# Fitting a nanobody to a Crp/FNR family regulator

How does a binder hold a surface where charged side chains surround a few small or greasy residues and stretches of exposed backbone? Polar groups that lose their water need new partners, while the nonpolar parts need a close fit. That is the problem at this site on our target, a bacterial transcriptional regulator of the Crp/FNR family.

The target sequence: MMLLGTMTAEQRVAAFLLNLSTRLKARGYSSAEFVLRMTREEIGSYLGLKLETVSRMFSKLQKAGVVDARSKDIRILDQAGLERV

The starting nanobody: EVQLLESGGGEVQPGGSLRLSCAASGFTLSSNYMSWYRQAPGKQREWVSVINTDGRTSYAESVKGRFTISRDNAKNTLYLQMSSLRAEDTAVYYCARRDPRSSISSFDSWGQGTLVTVKP

Predicted structure:
């Protein structure tokens, strides 16, 4: 089992999105399209990443075709791809 | 051998439209993530749009609502429909391919590019 402390920034952001998606699905909301209630800075504080790193990871996921991110609006385009990060 | 060939570039007036094509060979286009990038003179290459294997798309904010990425699986060809063109859209446009099983950090193949010039 891999320790959480060995996760890359990419993996931490991906796991964050997957966990949120799972919790929303359990409550009857869309798991593929949702609004984040946290700023990039707040997400960084939560994940142990600097703001710039979080922003870069969102850009990377978007360029990779895995996530569409506009401000706080998130669409997961490829859940399997997000899981494989 | 994987090859990507862009075409359809040219000169256009502001507010005009162009459709770029990217003919793919050596792989099945719809089984890959396909992207458009562009590079204006003296600037770094910037991402424009992506279409994933399921046909879902995402766009850079600067082009959203004006550009549409699409594909024709029978012709194994990727398209970028550009409308409401502006001077800042002037650039060499490249298509790129990423195998969905490879790292999200890299694209495997790039075309040579096609020049779009939007005259003032």
């Amino acid at each position: 089992m891999m320790l959480l402390g060995t996760m890359t920034a990419e993996q931490r952001v991906a796991a964050f999105l997957l966990n949120l998606s799972t919790r929303l699905k359990a409550r009857g909301y869309s798991s593929a399209e949702f609004v984040l209630r946290m700023t990039r800075e707040e997400i960084g504080s939560y994940l142990g990443l600097k703001l710039e790193t979080v922003s870069r990871m969102f850009s990377k996921l978007q360029k990779a075709g895995v996530v569409d991110a506009r401000s706080k609006d998130i669409r997961i385009l490829d859940q399997a791809g997000l899981e494989r990060v | 051998e994987v090859q990507l060939l862009e075409s359809g570039g040219g000169e256009v007036q502001p507010g005009g439209s162009l459709r770029l094509s990217c003919a793919a060979s050596g792989f099945t286009l719809s089984s890959n993530y396909m992207s458009w990038y562009r590079q204006a003179p003296g600037k770094q290459r910037e991402w424009v749009s992506v279409i994933n294997t399921d046909g879902r798309t995402s766009y850079a904010e600067s082009v959203k609502g004006r550009f549409t990425i699409s594909r024709d699986n029978a012709k194994n060809t990727l398209y970028l429909q550009m409308s409401s063109l502006r001077a800042e859209d002037t650039a060499v446009y490249y298509c790129a391919r990423r195998d969905p099983r490879s790292s999200i950090s890299s694209f495997d193949s790039w075309g040579q590019g096609t020049l779009v010039t939007v005259k003032p």

Every structure and binding outcome here comes from computation, and none from experiment. Numbering is sequential along each chain and follows no antibody scheme.

At the start, the nanobody's Y33 in CDR1 lies against target A64, G65 and D78, and framework W47 covers target Q62 and K63. CDR2 meets the target's strands and loops around D68 and L77, while CDR3 reaches target K60, A64, R84 and V85. We compare each mutant with the baseline, meaning the best design so far.

## 1. S58Y

With S58Y in CDR2, predicted binding is much weaker. The serine sits against target Q62 and D68 and hydrogen-bonds to the aspartate. With tyrosine, the nanobody cannot be placed reliably, which suggests that the ring is too bulky for a spot occupied by a small hydroxyl side chain. We keep serine.

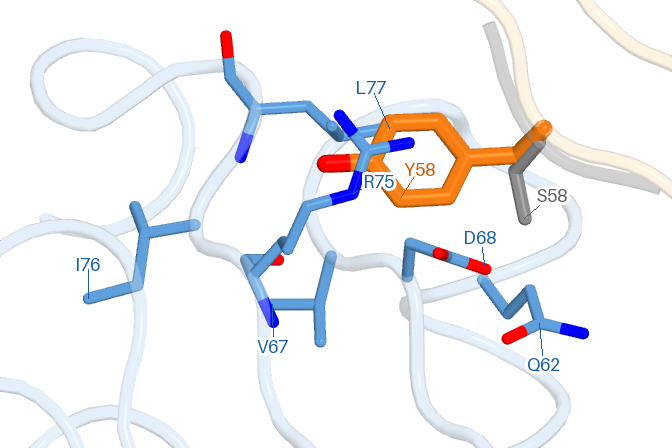
S58Y laid onto the baseline pose near target Q62, D68 and L77, with the old side chain gray, the new one orange and target residues blue. Throughout, dashed lines are the polar contacts of just the one model drawn; the text goes by what most predictions agree on, which may be fewer bonds.

## 2. F107E

F107E, in CDR3, is predicted to be tolerated, with little change either way. The phenylalanine only grazes target K63, and the glutamate finds no lasting partner. One might expect an acid to pair with that lysine, but no stable pair appears. The baseline stays.

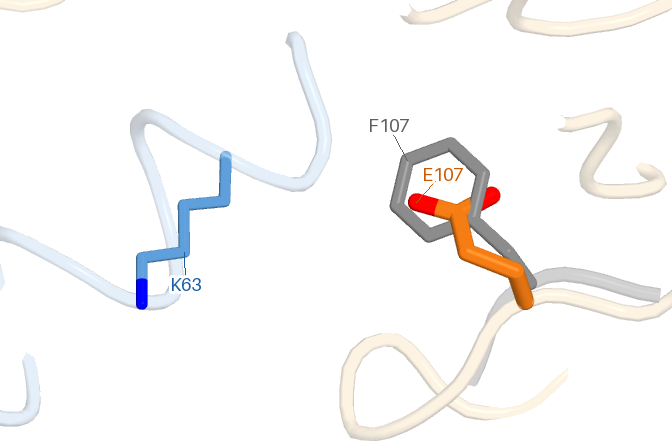
F107E beside target K63.

## 3. Y59H

Computed binding holds level with Y59H in CDR2. Tyrosine and histidine each just brush target Q62, so the exchange seems to put little at stake, even next door to the nanobody's S58. We do not carry it forward.

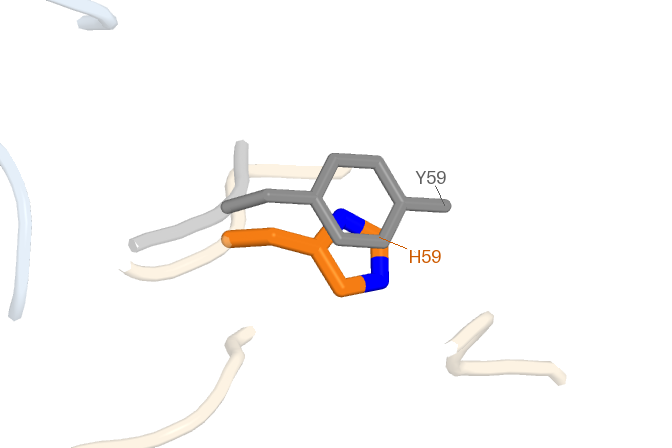
Y59H, with no target residue near enough to draw.

## 4. D54E/R56P

The CDR2 pair D54E/R56P is predicted to be harmless, though it brings no gain. Position 54 gives up a marginal contact with target L77. Proline still rests on L77, but the arginine's hydrogen bonds to the backbone of target I76 and L77 disappear, and framework K64 leaves target R70. Either those bonds contribute little or the changes offset each other. The starting design remains our baseline.

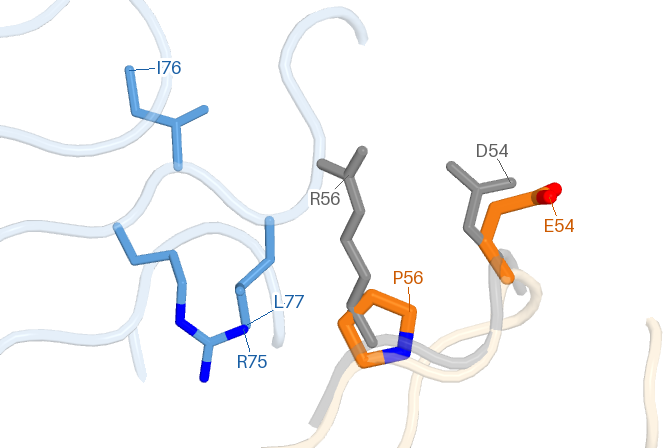
D54E/R56P alongside target R75, I76 and L77.

## 5. D54A

Predicted affinity rises with D54A, and this mutant becomes the baseline. The aspartate hardly reaches target L77, and alanine has no consistent contact at all. Nearby, however, the nanobody's N52 gains a hydrogen bond to the backbone of target G65, while its Y33 stops packing against target D78. A small, uncharged residue may let CDR2 settle more favorably against the target's backbone.

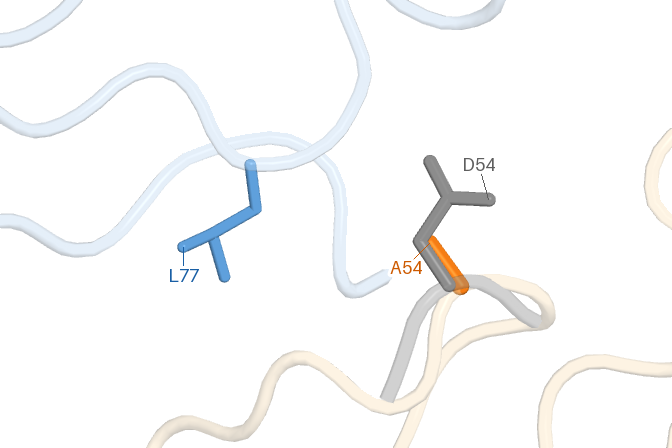
D54A near target L77.

## 6. Y59I/F107I

Y59I/F107I is predicted to be advantageous, and both substitutions go forward. Position 59 in CDR2 skims target Q62 before and after, and position 107 in CDR3 has no persistent contact in either design. The contacts therefore do not explain the gain. Because both aromatic rings give way to isoleucine together, we cannot credit either substitution alone.

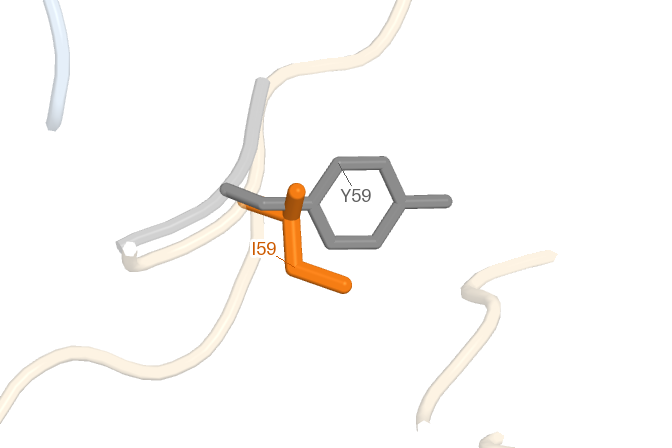
The Y59I substitution, with no target residue within drawing range.

## 7. S35D

Computed binding goes down sharply with S35D in CDR1. The serine lies at the edge of contact with target K63, and the aspartate mutant has no trustworthy bound arrangement. A nearby lysine does not guarantee a useful salt bridge: the carboxylate may be too enclosed to make up for the water it loses. Serine stays.

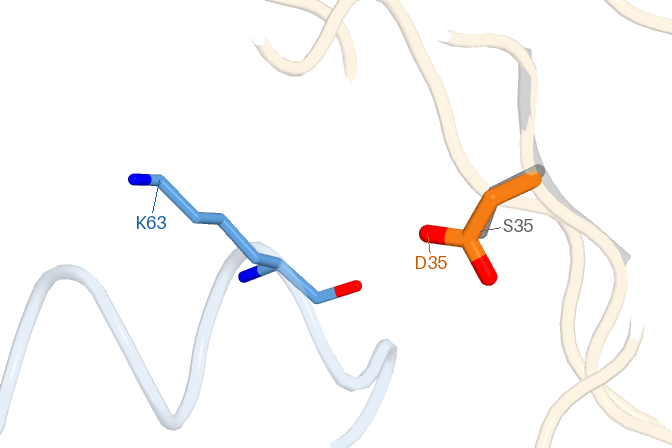
S35D superimposed on the baseline pose, with target K63.

## 8. I59V

I59V leaves predicted affinity about where it is. Isoleucine makes only glancing contact with target Q62, while the valine mutant forms a hydrogen bond from its backbone at this position to target R70. An extra bond in a model need not bring a net benefit, and the baseline keeps isoleucine.

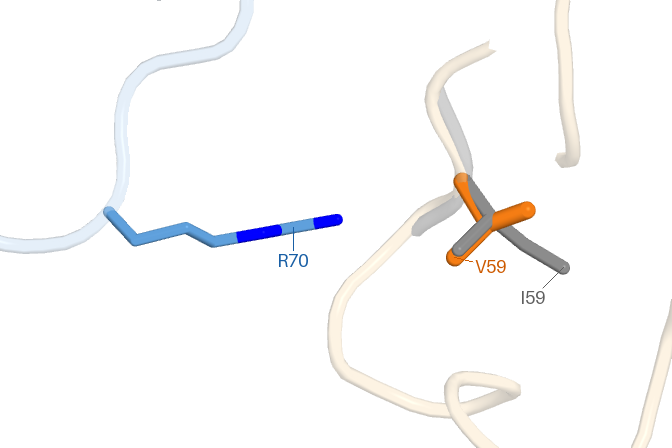
I59V and target R70.

## 9. D99S

With D99S in CDR3, predicted binding is stronger, so we adopt it. Neither aspartate nor serine holds a steady contact with the target, and the changes appear elsewhere. Target R84 trades its hydrogen bond to the backbone of the nanobody's P100 for one to the nanobody's Y33, which no longer leans on target A64. The effect is plausibly indirect, with the loss of the acid altering how CDR3 sits.

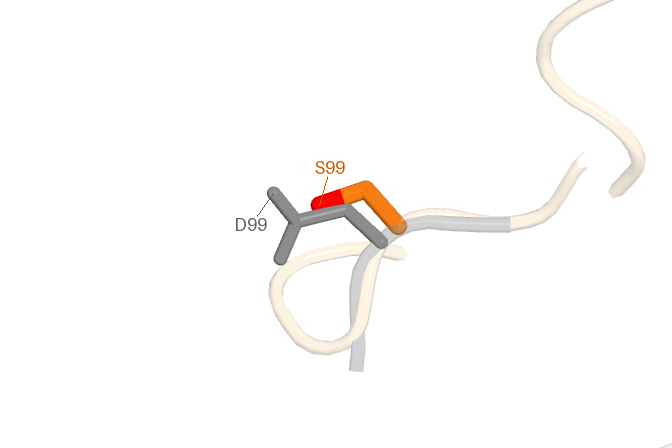
D99S, with no target residue close enough to show.

## 10. Y33Q/I104Y

Y33Q/I104Y is predicted to be severely damaging. In the baseline, Y33 covers target G65 and hydrogen-bonds to target D78 and R84; glutamine bonds to the backbone of target A64 instead. In CDR3, I104 nestles among target E10, L61, A64 and V85, of which tyrosine retains only A64 and V85.

The nanobody's S105 also loses its bond to target K60, and its R98 shifts from the backbone of target A64 to that of K63. New packing and a hydrogen bond between its S58 and target Q62 do not compensate. Either substitution could be responsible, and we keep neither.

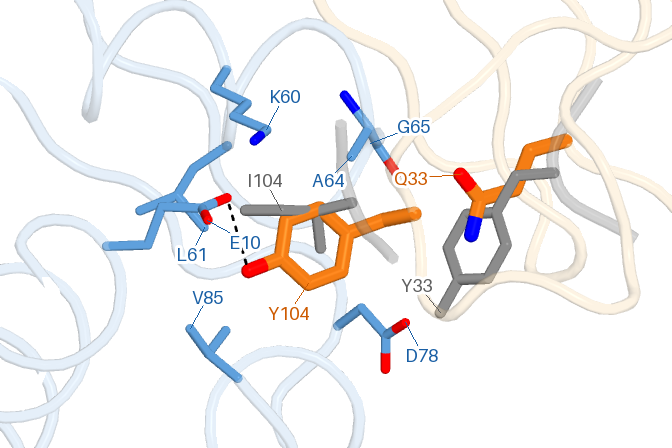
Y33Q/I104Y among target residues including E10, L61, A64, G65, D78 and V85.

## 11. P100E

Predicted affinity falls steeply with P100E in CDR3. Proline only just meets target R84, and glutamate, despite its complementary charge, makes no sustained contact. The nanobody's Y33 loses its bond to R84 and its I104 comes away from target E10 and V85, although its S58 gains contact with target Q62. Proline restricts the backbone, so it may be holding the loop in a useful shape. We retain it.

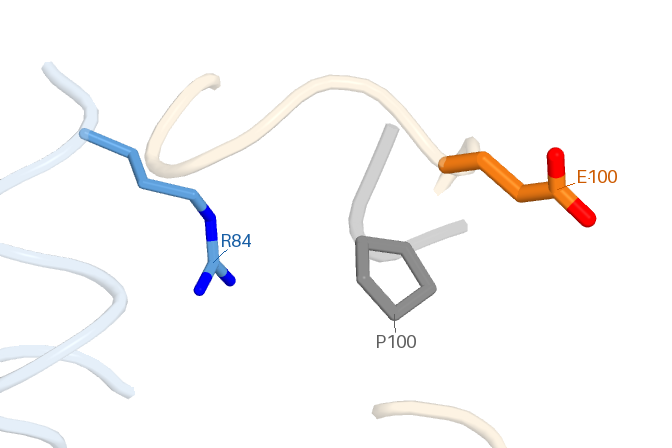
P100E near target R84.

## 12. V50R

V50R, in CDR2, is predicted to be very harmful. Valine lies against target G65, where the absence of a side chain allows a close approach. With arginine, no dependable complex emerges, probably because a long, charged side chain finds neither room nor a partner there. The baseline is unchanged.

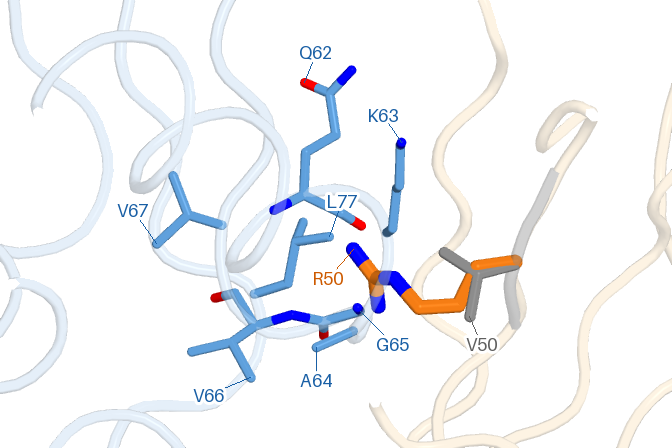
V50R placed on the baseline pose, beside target Q62 through V67 and L77.

## 13. S58H

For S58H, computed binding goes down a long way. In this baseline the serine touches target D68 and hydrogen-bonds to it, whereas the histidine mutant's position on the target is uncertain. Histidine can donate a hydrogen bond too, so its size and geometry are the likelier trouble. We set it aside.

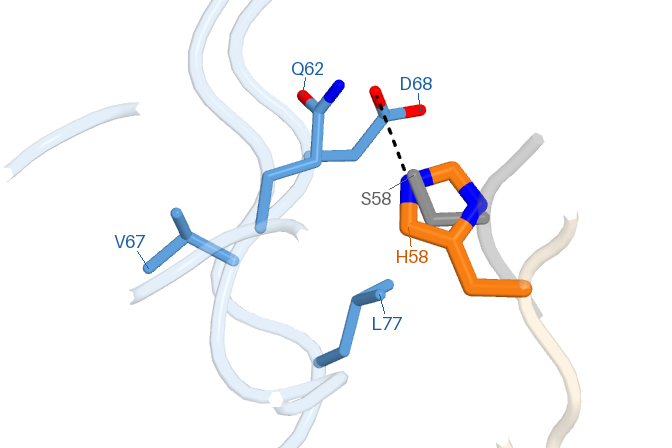
S58H with target Q62, V67, D68 and L77.

## 14. S58Y

S58Y, now made on the current baseline, again gives far weaker predicted binding. The serine that bonds to target D68 is gone, and no convincing docked structure results. The substitutions adopted in between have apparently made no room for a ring, and serine remains.

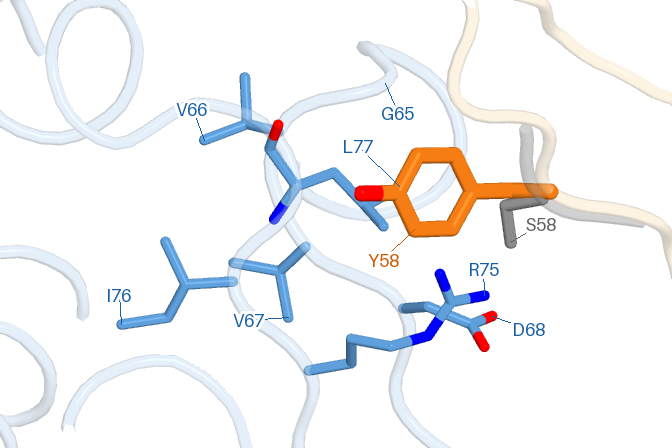
S58Y overlaid on the baseline pose, near target G65 through D68 and R75 through L77.

## 15. Y33L

Y33L is predicted to be highly damaging, and we discard it. Tyrosine lies over target G65 and bonds to target D78 and R84, while leucine merely brushes target A64. The nanobody's R98 moves its bond from the backbone of target A64 to that of K63, and its I104 loses target L61 and V85. This single substitution suggests that hydrophobicity is not enough at position 33, where the ring's reach and its hydroxyl both seem useful.

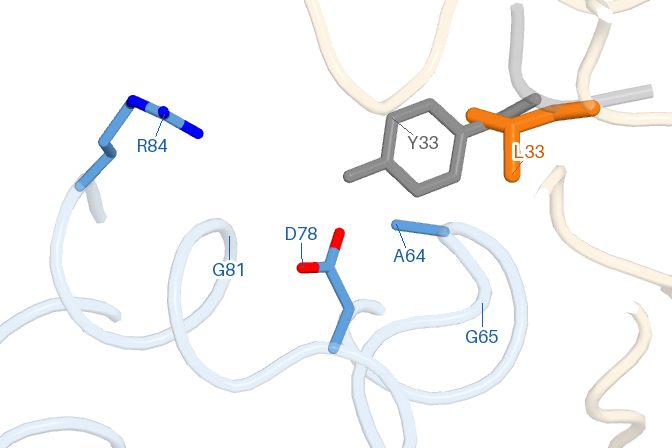
Y33L amid target A64, G65, D78, G81 and R84.

## 16. P100Y

With P100Y, predicted affinity falls far below the baseline. Proline's light touch on target R84 gives way to no stable contact, and the nanobody loses the hydrogen bonds from Y33 to target R84 and from S105 to target K60. An acid and an aromatic residue both fare badly here, which fits a role for proline in shaping CDR3. Proline stays.

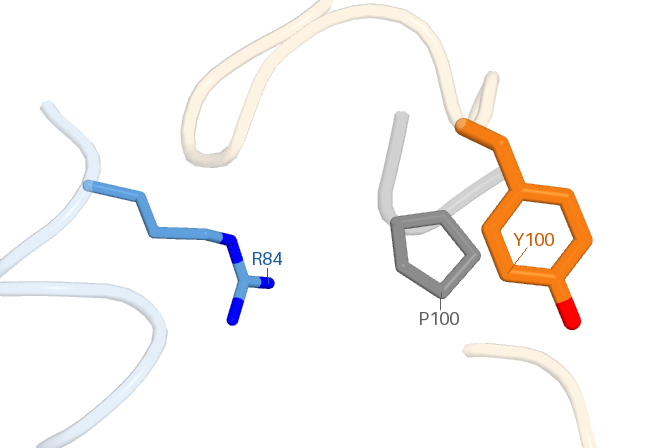
P100Y beside target R84.

## What this target wants from a binder

The best design overall is mutant 9, which carries D54A/Y59I/D99S/F107I. Its predicted binding is much stronger than that of the start, and its interface is modelled with confidence.

Its sequence: EVQLLESGGGEVQPGGSLRLSCAASGFTLSSNYMSWYRQAPGKQREWVSVINTAGRTSIAESVKGRFTISRDNAKNTLYLQMSSLRAEDTAVYYCARRSPRSSISSIDSWGQGTLVTVKP

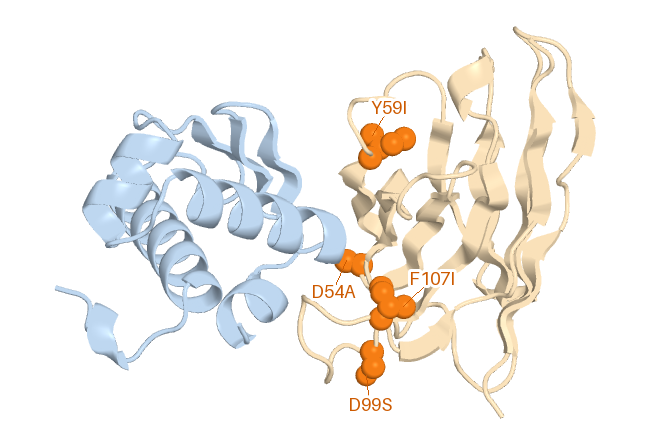
The whole final complex, with the target pale blue, the nanobody pale orange and the side chains that differ from the start as orange spheres.

The predictions favor a tyrosine at binder position 33, lying over target G65 and bonding to D78 and R84. They favor a compact nonpolar residue such as valine at 50, also against G65, and a small hydrogen-bond donor, serine, at 58 for target D68. Proline at 100 appears to support CDR3, where isoleucine at 104 fits among target E10, L61, A64 and V85, although that position is never changed alone.

The binder's W47 covers target Q62 and K63, its N52, R56 and R98 bond to target backbone, and its S105 bonds to target K60. Of these, only R56 is varied, and its replacement is predicted to be tolerated alongside D54E.

The predicted gains come from the margins of the interface, with small neutral residues replacing aspartate at 54 and 99, and the isoleucine pair at 59 and 107. The predictions disfavor rings at 58, arginine at 50, aspartate at 35, and the loss of Y33 or P100. Nor do they reward adding an acid simply because a target lysine or arginine is nearby.